Q: The target is the Fe-S cluster assembly ATPase SufC from the Asgard group, with this sequence: MLNRVLLMTEKPLMEIRELRVEVKGVPILRGVDLLFERGKVYAVLGPNASGKSTLAKTIMGLPEYEVKGGDILFEGQSILDKNITERAKIGIAYAFQSPPTISGVTLEEFICRICPDYVCRMPEDHLMGESCTCRRELYDDFDRLGIGNLADRDLNDGFSGGEMKRSELFQVLSMRPEIMFLDEPDSGLDYDSLKIVGKELRAIKDERSTTMVIISHHRYILEFLEVDTVYILQNGQVVYTGDMSVIPELEEKGYEQFLGEVAA

The starting minibinder is: MEELEEIFEAAEEVLEAFAEGDIDPDDVDDLVSDLFKGVRAVISPSDEVFEREFRERLKAVLELLQKIMKLLRERRRRRRRR

Computed backbone of the complex, before any changes:
Amino acid sequence: MLNRVLLMTEKPLMEIRELRVEVKGVPILRGVDLLFERGKVYAVLGPNASGKSTLAKTIMGLPEYEVKGGDILFEGQSILDKNITERAKIGIAYAFQSPPTISGVTLEEFICRICPDYVCRMPEDHLMGESCTCRRELYDDFDRLGIGNLADRDLNDGFSGGEMKRSELFQVLSMRPEIMFLDEPDSGLDYDSLKIVGKELRAIKDERSTTMVIISHHRYILEFLEVDTVYILQNGQVVYTGDMSVIPELEEKGYEQFLGEVAA
Amino acid sequence: MEELEEIFEAAEEVLEAFAEGDIDPDDVDDLVSDLFKGVRAVISPSDEVFEREFRERLKAVLELLQKIMKLLRERRRRRRRR
Repeated sequence: MLNRVLLMTEKPLMEIRELRVEVKGVPILRGVDLLFERGKVYAVLGPNASGKSTLAKTIMGLPEYEVKGGDILFEGQSILDKNITERAKIGIAYAFQSPPTISGVTLEEFICRICPDYVCRMPEDHLMGESCTCRRELYDDFDRLGIGNLADRDLNDGFSGGEMKRSELFQVLSMRPEIMFLDEPDSGLDYDSLKIVGKELRAIKDERSTTMVIISHHRYILEFLEVDTVYILQNGQVVYTGDMSVIPELEEKGYEQFLGEVAA
Repeated sequence: MEELEEIFEAAEEVLEAFAEGDIDPDDVDDLVSDLFKGVRAVISPSDEVFEREFRERLKAVLELLQKIMKLLRERRRRRRRR
């Protein structure tokens, strides 16, 4: 048995301590405690309006999510005084929003600017017809995600819901984050798109040490992943911490089975 | 929106420093990449992306970043031809 002291001296990647958050003066998170360790997969579940997305957006630093108490620690240091771009630079990422079309920047160009692995930042652009390893790997990744036909289109221009989610996943993975919050990755997806996204998330779990936090009220995407810890939020509080064994009960009894857990 | 203004201001500073020769082209390249990462970080979780004013400011930020990239490529091409 590894000495528990050695394991306990290793700090979590991110710790949420008694976090209280208001949006437009309305309390949404009411004392939330969560831990996210390096390289682990988490599911944050709950009914609509439980505070799931508020948690992720507060961690990203959106100013409309007003922290009224508690703390968010990243590698042991509070990030409450960091803005959105500063949090992104230290490795915190978010995905699965429906952003607008961004004219004048193609998806390929955007990926190449945000990804250290694909960037051929030569003093001069490689001309058409030149081959380089990073460009080949870039297009292989586009093909794997089934969005190669979108590479030269303006970002989000005419993307279907499924194409947009695969594009968002590619973007967040290209940033090589330490932790990524995937907000409703399976919402509005057809089965084929769900399989592509799920397989990619599984591959990331197998190949990288990125911490993944899946925020959802559905379980479909979780079937592709070995989830290490499940948190259930209800009414802005954590009402369950455990493993996937809760899912059958959740399907049978719903979230109502947890009402009163925190108040008692 | 405040974070978009901060990104815009940072991009203006990079452009000015580059134009005056006060900054290495390789450092410009890295700074521009950081600013694109900031753009993604601001727009990805935001509900404001559907507001006209937000989108107009985002366009201005992206045009400024593309201008810097164009000037960087032009300077690198001139040096290679020598």

A: Every structure and binding outcome discussed here is a computational prediction, not a measurement.

Q: In the binder's third helix, Arg76 grazes the target's Met122 and Glu124, while Arg80 has no steady contact. If we changed arginine 76 to lysine and arginine 80 to leucine, would predicted binding suffer?

A: No, it would hold steady, and the starting design remains the reference. Lys76 sits near the target's like-charged Arg121, Leu80 finds no lasting partner, and binder Ser44 gains a hydrogen bond to target Glu168. Neither arginine seems to contribute much here.

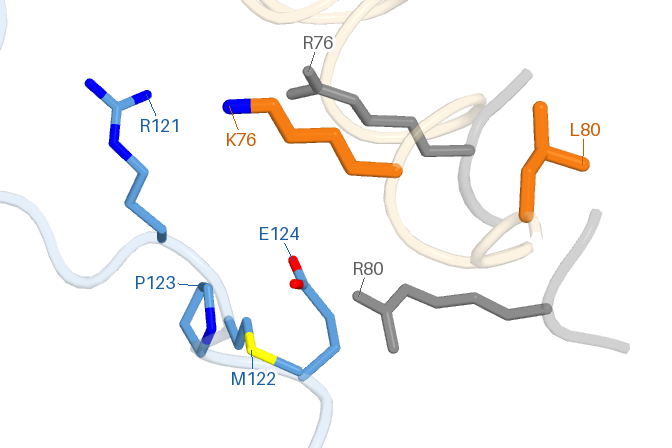
Arginine 76 to lysine and arginine 80 to leucine near target Arg121 to Glu124, with old side chains gray, new ones orange and target residues blue. Here and below, any dashes link polar atoms that lie close in one sampled model; only those that persist from model to model count as bonds in the text.

Q: In the binder's second helix, Phe36 packs against target Phe110 and Arg113, and Ala41 brushes Met60, Ile84 and Ala88. What are phenylalanine 36 to leucine and alanine 41 to tyrosine likely to do to binding?

A: Likely diminish it sharply, so both are dropped. The variant has no reliable modelled pose. Leucine may lose aromatic packing, or tyrosine may crowd a space that suits alanine, but the two effects cannot be separated.

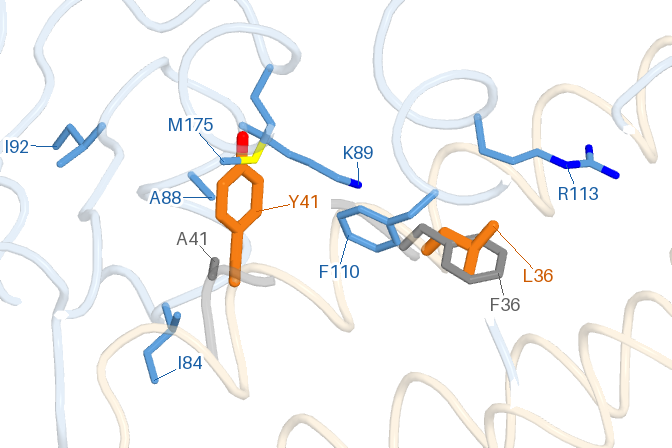
Phenylalanine 36 to leucine and alanine 41 to tyrosine, with target Ile84, Ala88, Phe110 and Arg113.

Q: The binder's Leu58, in the third helix, rests on target Ile102, and its Arg80 is free. Is the variant with leucine 58 to phenylalanine and arginine 80 to glutamine predicted to bind more strongly?

A: No, it appears to bind more weakly, and the reference stays. Phe58 still meets Ile102, Gln80 reaches target Pro123, and binder Phe36, Val39 and Phe50 all gain packing. These contacts do not explain the decline.

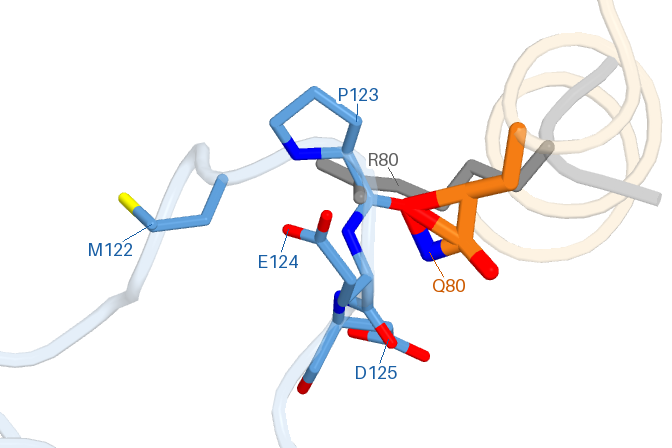
Arginine 80 to glutamine near target Met122 to Asp125, with the old binder laid onto the new pose.

Q: Binder Pro45 ends the second helix against target Met60, Leu62 and Tyr94, and Ser46 in the following loop skims Leu62. What is the expected affinity change for proline 45 to isoleucine with serine 46 to phenylalanine?

A: None to speak of, so neither is kept. Ile45 covers the same three residues, and Phe46 makes no lasting contact. Despite a few gains elsewhere, the added bulk seems to find little new surface.

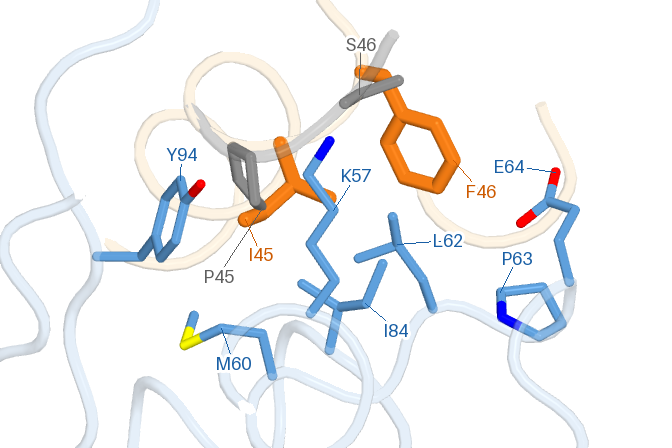
Proline 45 to isoleucine and serine 46 to phenylalanine, with target Met60, Leu62 and Tyr94.

Q: Phe50, in that binder loop, only grazes target Ser98. Does phenylalanine 50 to histidine disrupt the modelled association?

A: No, association is predicted to improve, and this becomes the reference. His50 hydrogen-bonds to the backbone of target Ser98 and packs on Pro100. Histidine probably suits this loop because it keeps a flat ring while adding nitrogens that can pair with exposed backbone.

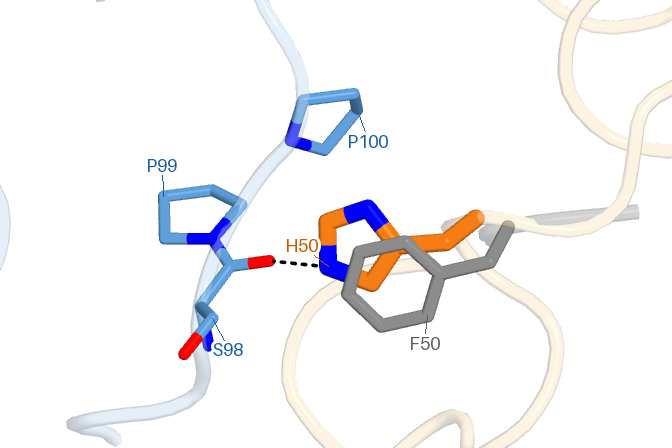
Phenylalanine 50 to histidine beside target Ser98, Pro99 and Pro100.

Q: Glu6, in the binder's first helix, now just brushes target Asn83, and Pro45 lies on Met60, Leu62 and Tyr94. If we changed glutamate 6 to methionine and proline 45 to glutamate, would predicted binding suffer?

A: Yes, it would, so the reference stands. Met6 packs on Asn83, and Glu45 keeps proline's partners while its backbone bonds to target Lys57. However, the binder loses Asp29's salt bridge to target Arg113, Arg40's packing on Met175 and Ser44's bond to Tyr94. A charge on that largely nonpolar patch may be costly, though Met6 could share the blame.

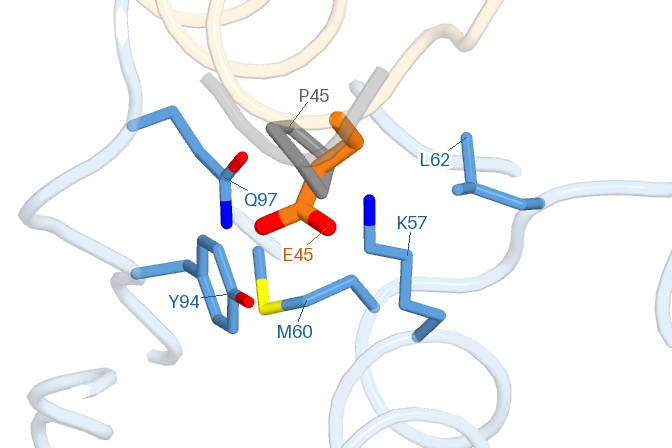
Proline 45 to glutamate among target Lys57, Met60, Leu62 and Tyr94.

Q: Binder Ser44, late in the second helix, hydrogen-bonds to the backbone of target Tyr94. What is serine 44 to alanine likely to do to binding?

A: Likely diminish it, and serine is retained. Ala44 packs on target Phe96 but loses the hydrogen bond. Binder Ser33 gains contacts, while the salt bridges from binder Asp29 and Asp47 to target Arg113 and Lys57 disappear. The hydroxyl probably helps hold the helix in register.

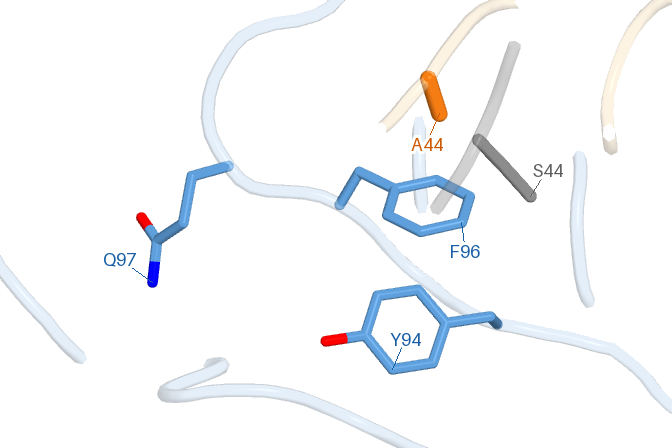
Serine 44 to alanine next to target Tyr94, Phe96 and Gln97.

Q: Binder His50 bonds to the target's Ser98 backbone and leans on Pro100. Is the histidine 50 to leucine variant predicted to bind more strongly?

A: No, it appears to bind more weakly, so histidine stays. Leu50 makes only glancing contact with Pro100. Neither leucine nor phenylalanine has a hydrogen-bonding side chain, which suggests that histidine's polarity is its advantage.

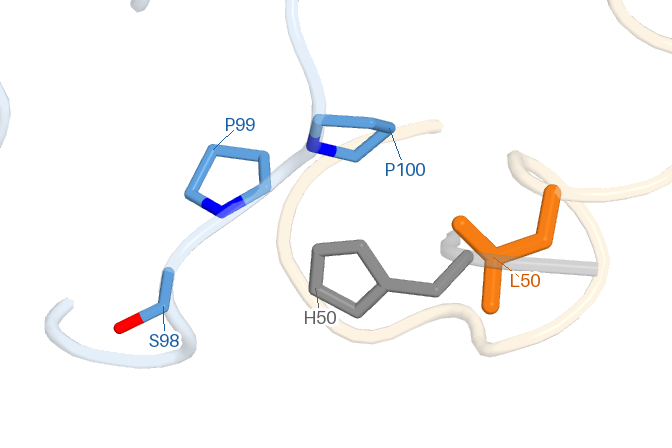
Histidine 50 to leucine beside target Ser98, Pro99 and Pro100.

Q: In the current reference, binder Arg80 packs on target Pro123 and bonds to its backbone. What is the expected affinity change for arginine 80 to asparagine?

A: Essentially none, and the reference is unchanged. Asn80 has no steady partner, so those contacts near the binder's tail seem dispensable.

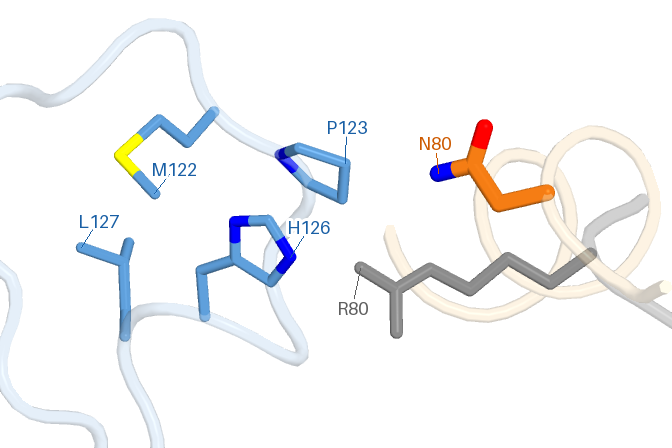
Arginine 80 to asparagine near target Met122, Pro123, His126 and Leu127.

Q: Val32, in the binder's second helix, lightly touches target Arg113. Does valine 32 to arginine disrupt the modelled association?

A: Yes, severely, and the edit is discarded. No convincing bound arrangement emerges, so the cause is uncertain. A much larger side chain may not fit here, and this one also brings positive charge toward Arg113.

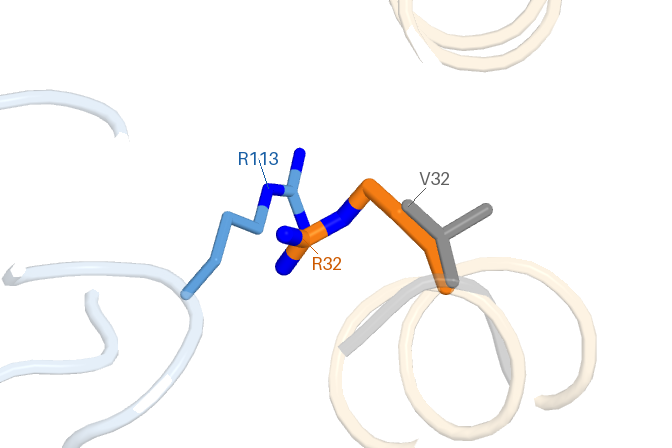
Valine 32 to arginine near target Arg113, with the variant laid onto the earlier design's pose.

Q: Lys37, on the same binder helix, packs against target Ile114. If we changed lysine 37 to arginine, would predicted binding suffer?

A: No, it would actually improve, giving a new reference. Arg37 keeps that packing, adds target Met175 and hydrogen-bonds to the Ile114 backbone. Binder Asp29 and Ser44 also gain contacts, while Arg80 leaves target Pro123. Arginine's longer reach and broad guanidinium group probably let it pack and bond at once.

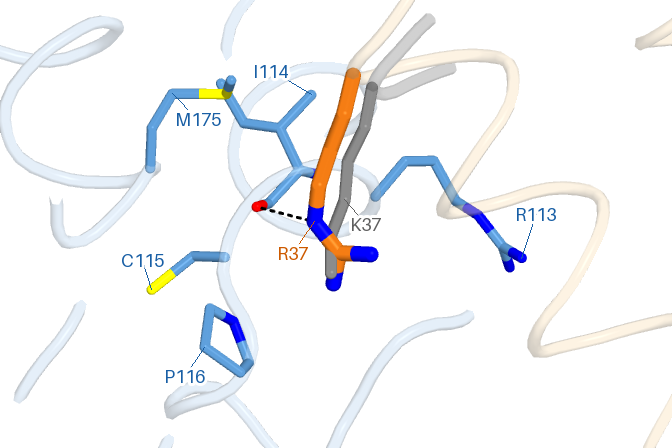
Lysine 37 to arginine with target Arg113, Ile114, Cys115 and Met175.

Q: Binder Val32 skims target Arg113. Binder Arg40, in the second helix, packs on target Phe110, Gln171 and Met175, hydrogen-bonds to Gln171 and the Tyr94 backbone, and forms a salt bridge with Glu168. What are valine 32 to tryptophan and arginine 40 to asparagine likely to do to binding?

A: Likely diminish it greatly, so neither is kept. The prediction settles on no trustworthy pose. Asparagine is probably too short to span arginine's partners, and tryptophan again puts bulk at position 32. Either could be responsible.

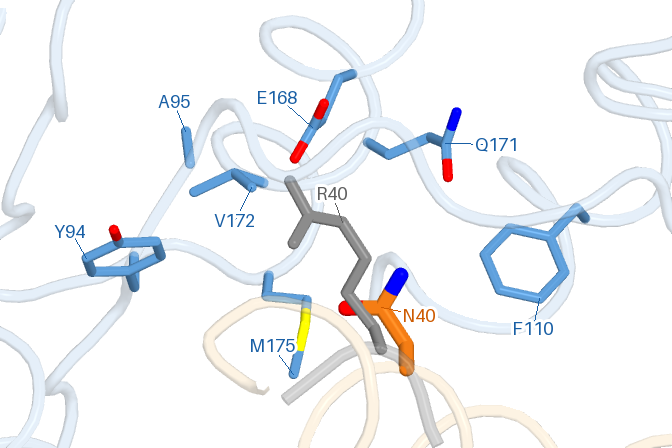
Arginine 40 to asparagine among target Tyr94, Phe110, Glu168, Gln171 and Met175.

Q: Binder Pro45 now packs on target Lys57, Met60, Leu62 and Tyr94, with a backbone bond to Lys57, and binder Arg76 has no steady partner. Is the variant with proline 45 to alanine and arginine 76 to phenylalanine predicted to bind more strongly?

A: Yes, it appears to, and both edits enter the reference. Ala45 keeps everything but the packing on Lys57, while Phe76 makes no lasting contact. Binder Glu6 gains a bond to target Asn83, and binder Ala41 settles onto target Ile84 as binder Glu3 leaves it. Alanine may let the helix seat differently, but neither edit can be credited alone.

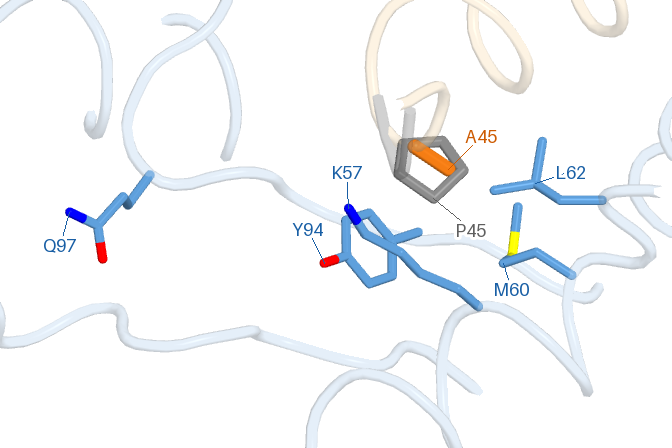
Proline 45 to alanine among target Lys57, Met60, Leu62 and Tyr94.

Q: Glu3, in the binder's first helix, lies near the target's like-charged Glu64. Binder Arg40 bonds to target Tyr94, Glu168 and Gln171 and packs on Phe110, Ile114, Gln171 and Met175. What is the expected affinity change for glutamate 3 to proline with arginine 40 to tyrosine?

A: An increase, and both are carried forward. Pro3 removes that charge pairing and packs on target Pro63 and Ile84. Tyr40 gives up the Glu168 salt bridge but still bonds to the Tyr94 backbone, packing on Phe110, Gln171, Val172 and Met175. Binder Asp30 gains a salt bridge to target Arg121. A ring tipped with a hydroxyl plausibly suits this partly greasy site, though relieved repulsion could matter as much.

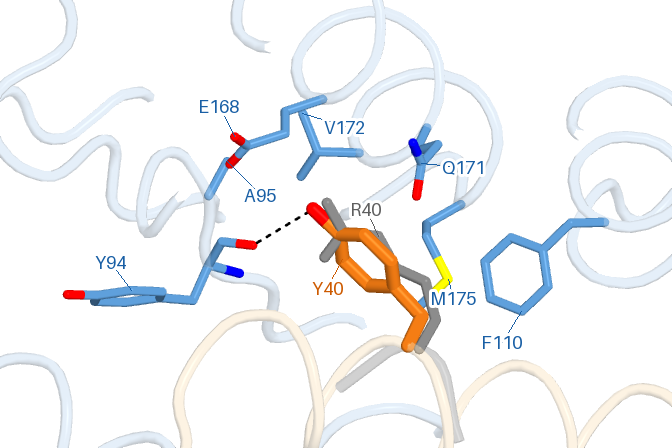
Arginine 40 to tyrosine among target Tyr94, Phe110, Glu168, Gln171, Val172 and Met175.

Q: Which design is best overall?

A: That last variant, which is predicted to bind far better than the start, with a confidently modelled interface. It carries Pro3, Arg37, Tyr40, Ala45, His50 and Phe76.

Its sequence is: MEPLEEIFEAAEEVLEAFAEGDIDPDDVDDLVSDLFRGVYAVISASDEVHEREFRERLKAVLELLQKIMKLLRERFRRRRRR

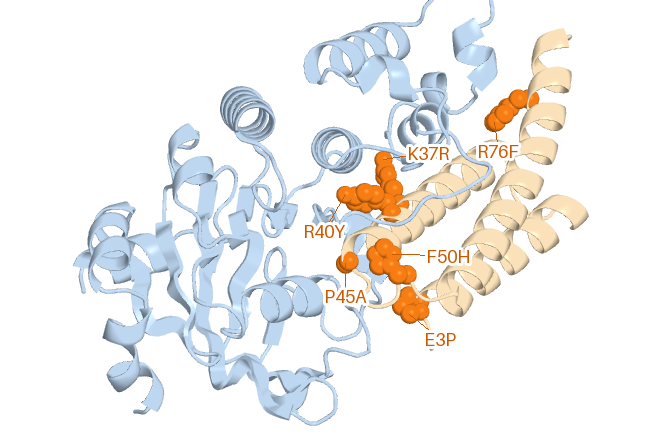
The final complex, with the target pale blue, the binder pale orange and side chains that differ from the start as orange spheres.

Q: What does this target want from a binder?

A: The predictions favor an interface carried by the binder's second helix, combining nonpolar packing with hydrogen bonds to the target's backbone. That means arginine at 37 for target Ile114, serine at 44 for target Tyr94, and a long side chain at 40, such as tyrosine, that reaches Tyr94 while covering Phe110 and Met175. Binder Phe36 packs on target Phe110 and Arg113, and binder Asp29, Asp30, Asp34 and Asp47 pair with the target's basic residues.

They also favor histidine at binder position 50, although its contacts are not evident in the final model. Small nonpolar residues at 3 and 45 look suitable, on evidence from paired edits. Binder Phe76 ends up on target Met122, but its own contribution is unproven, and position 80 seems tolerant.

The predictions argue against arginine at 32, losing the hydroxyl at 44 and a purely nonpolar residue at 50. Less certainly, because these edits came in pairs, they discourage bulk at 32, 41 or 58, smaller residues at 36 or 40, and negative charge at 3 or 45.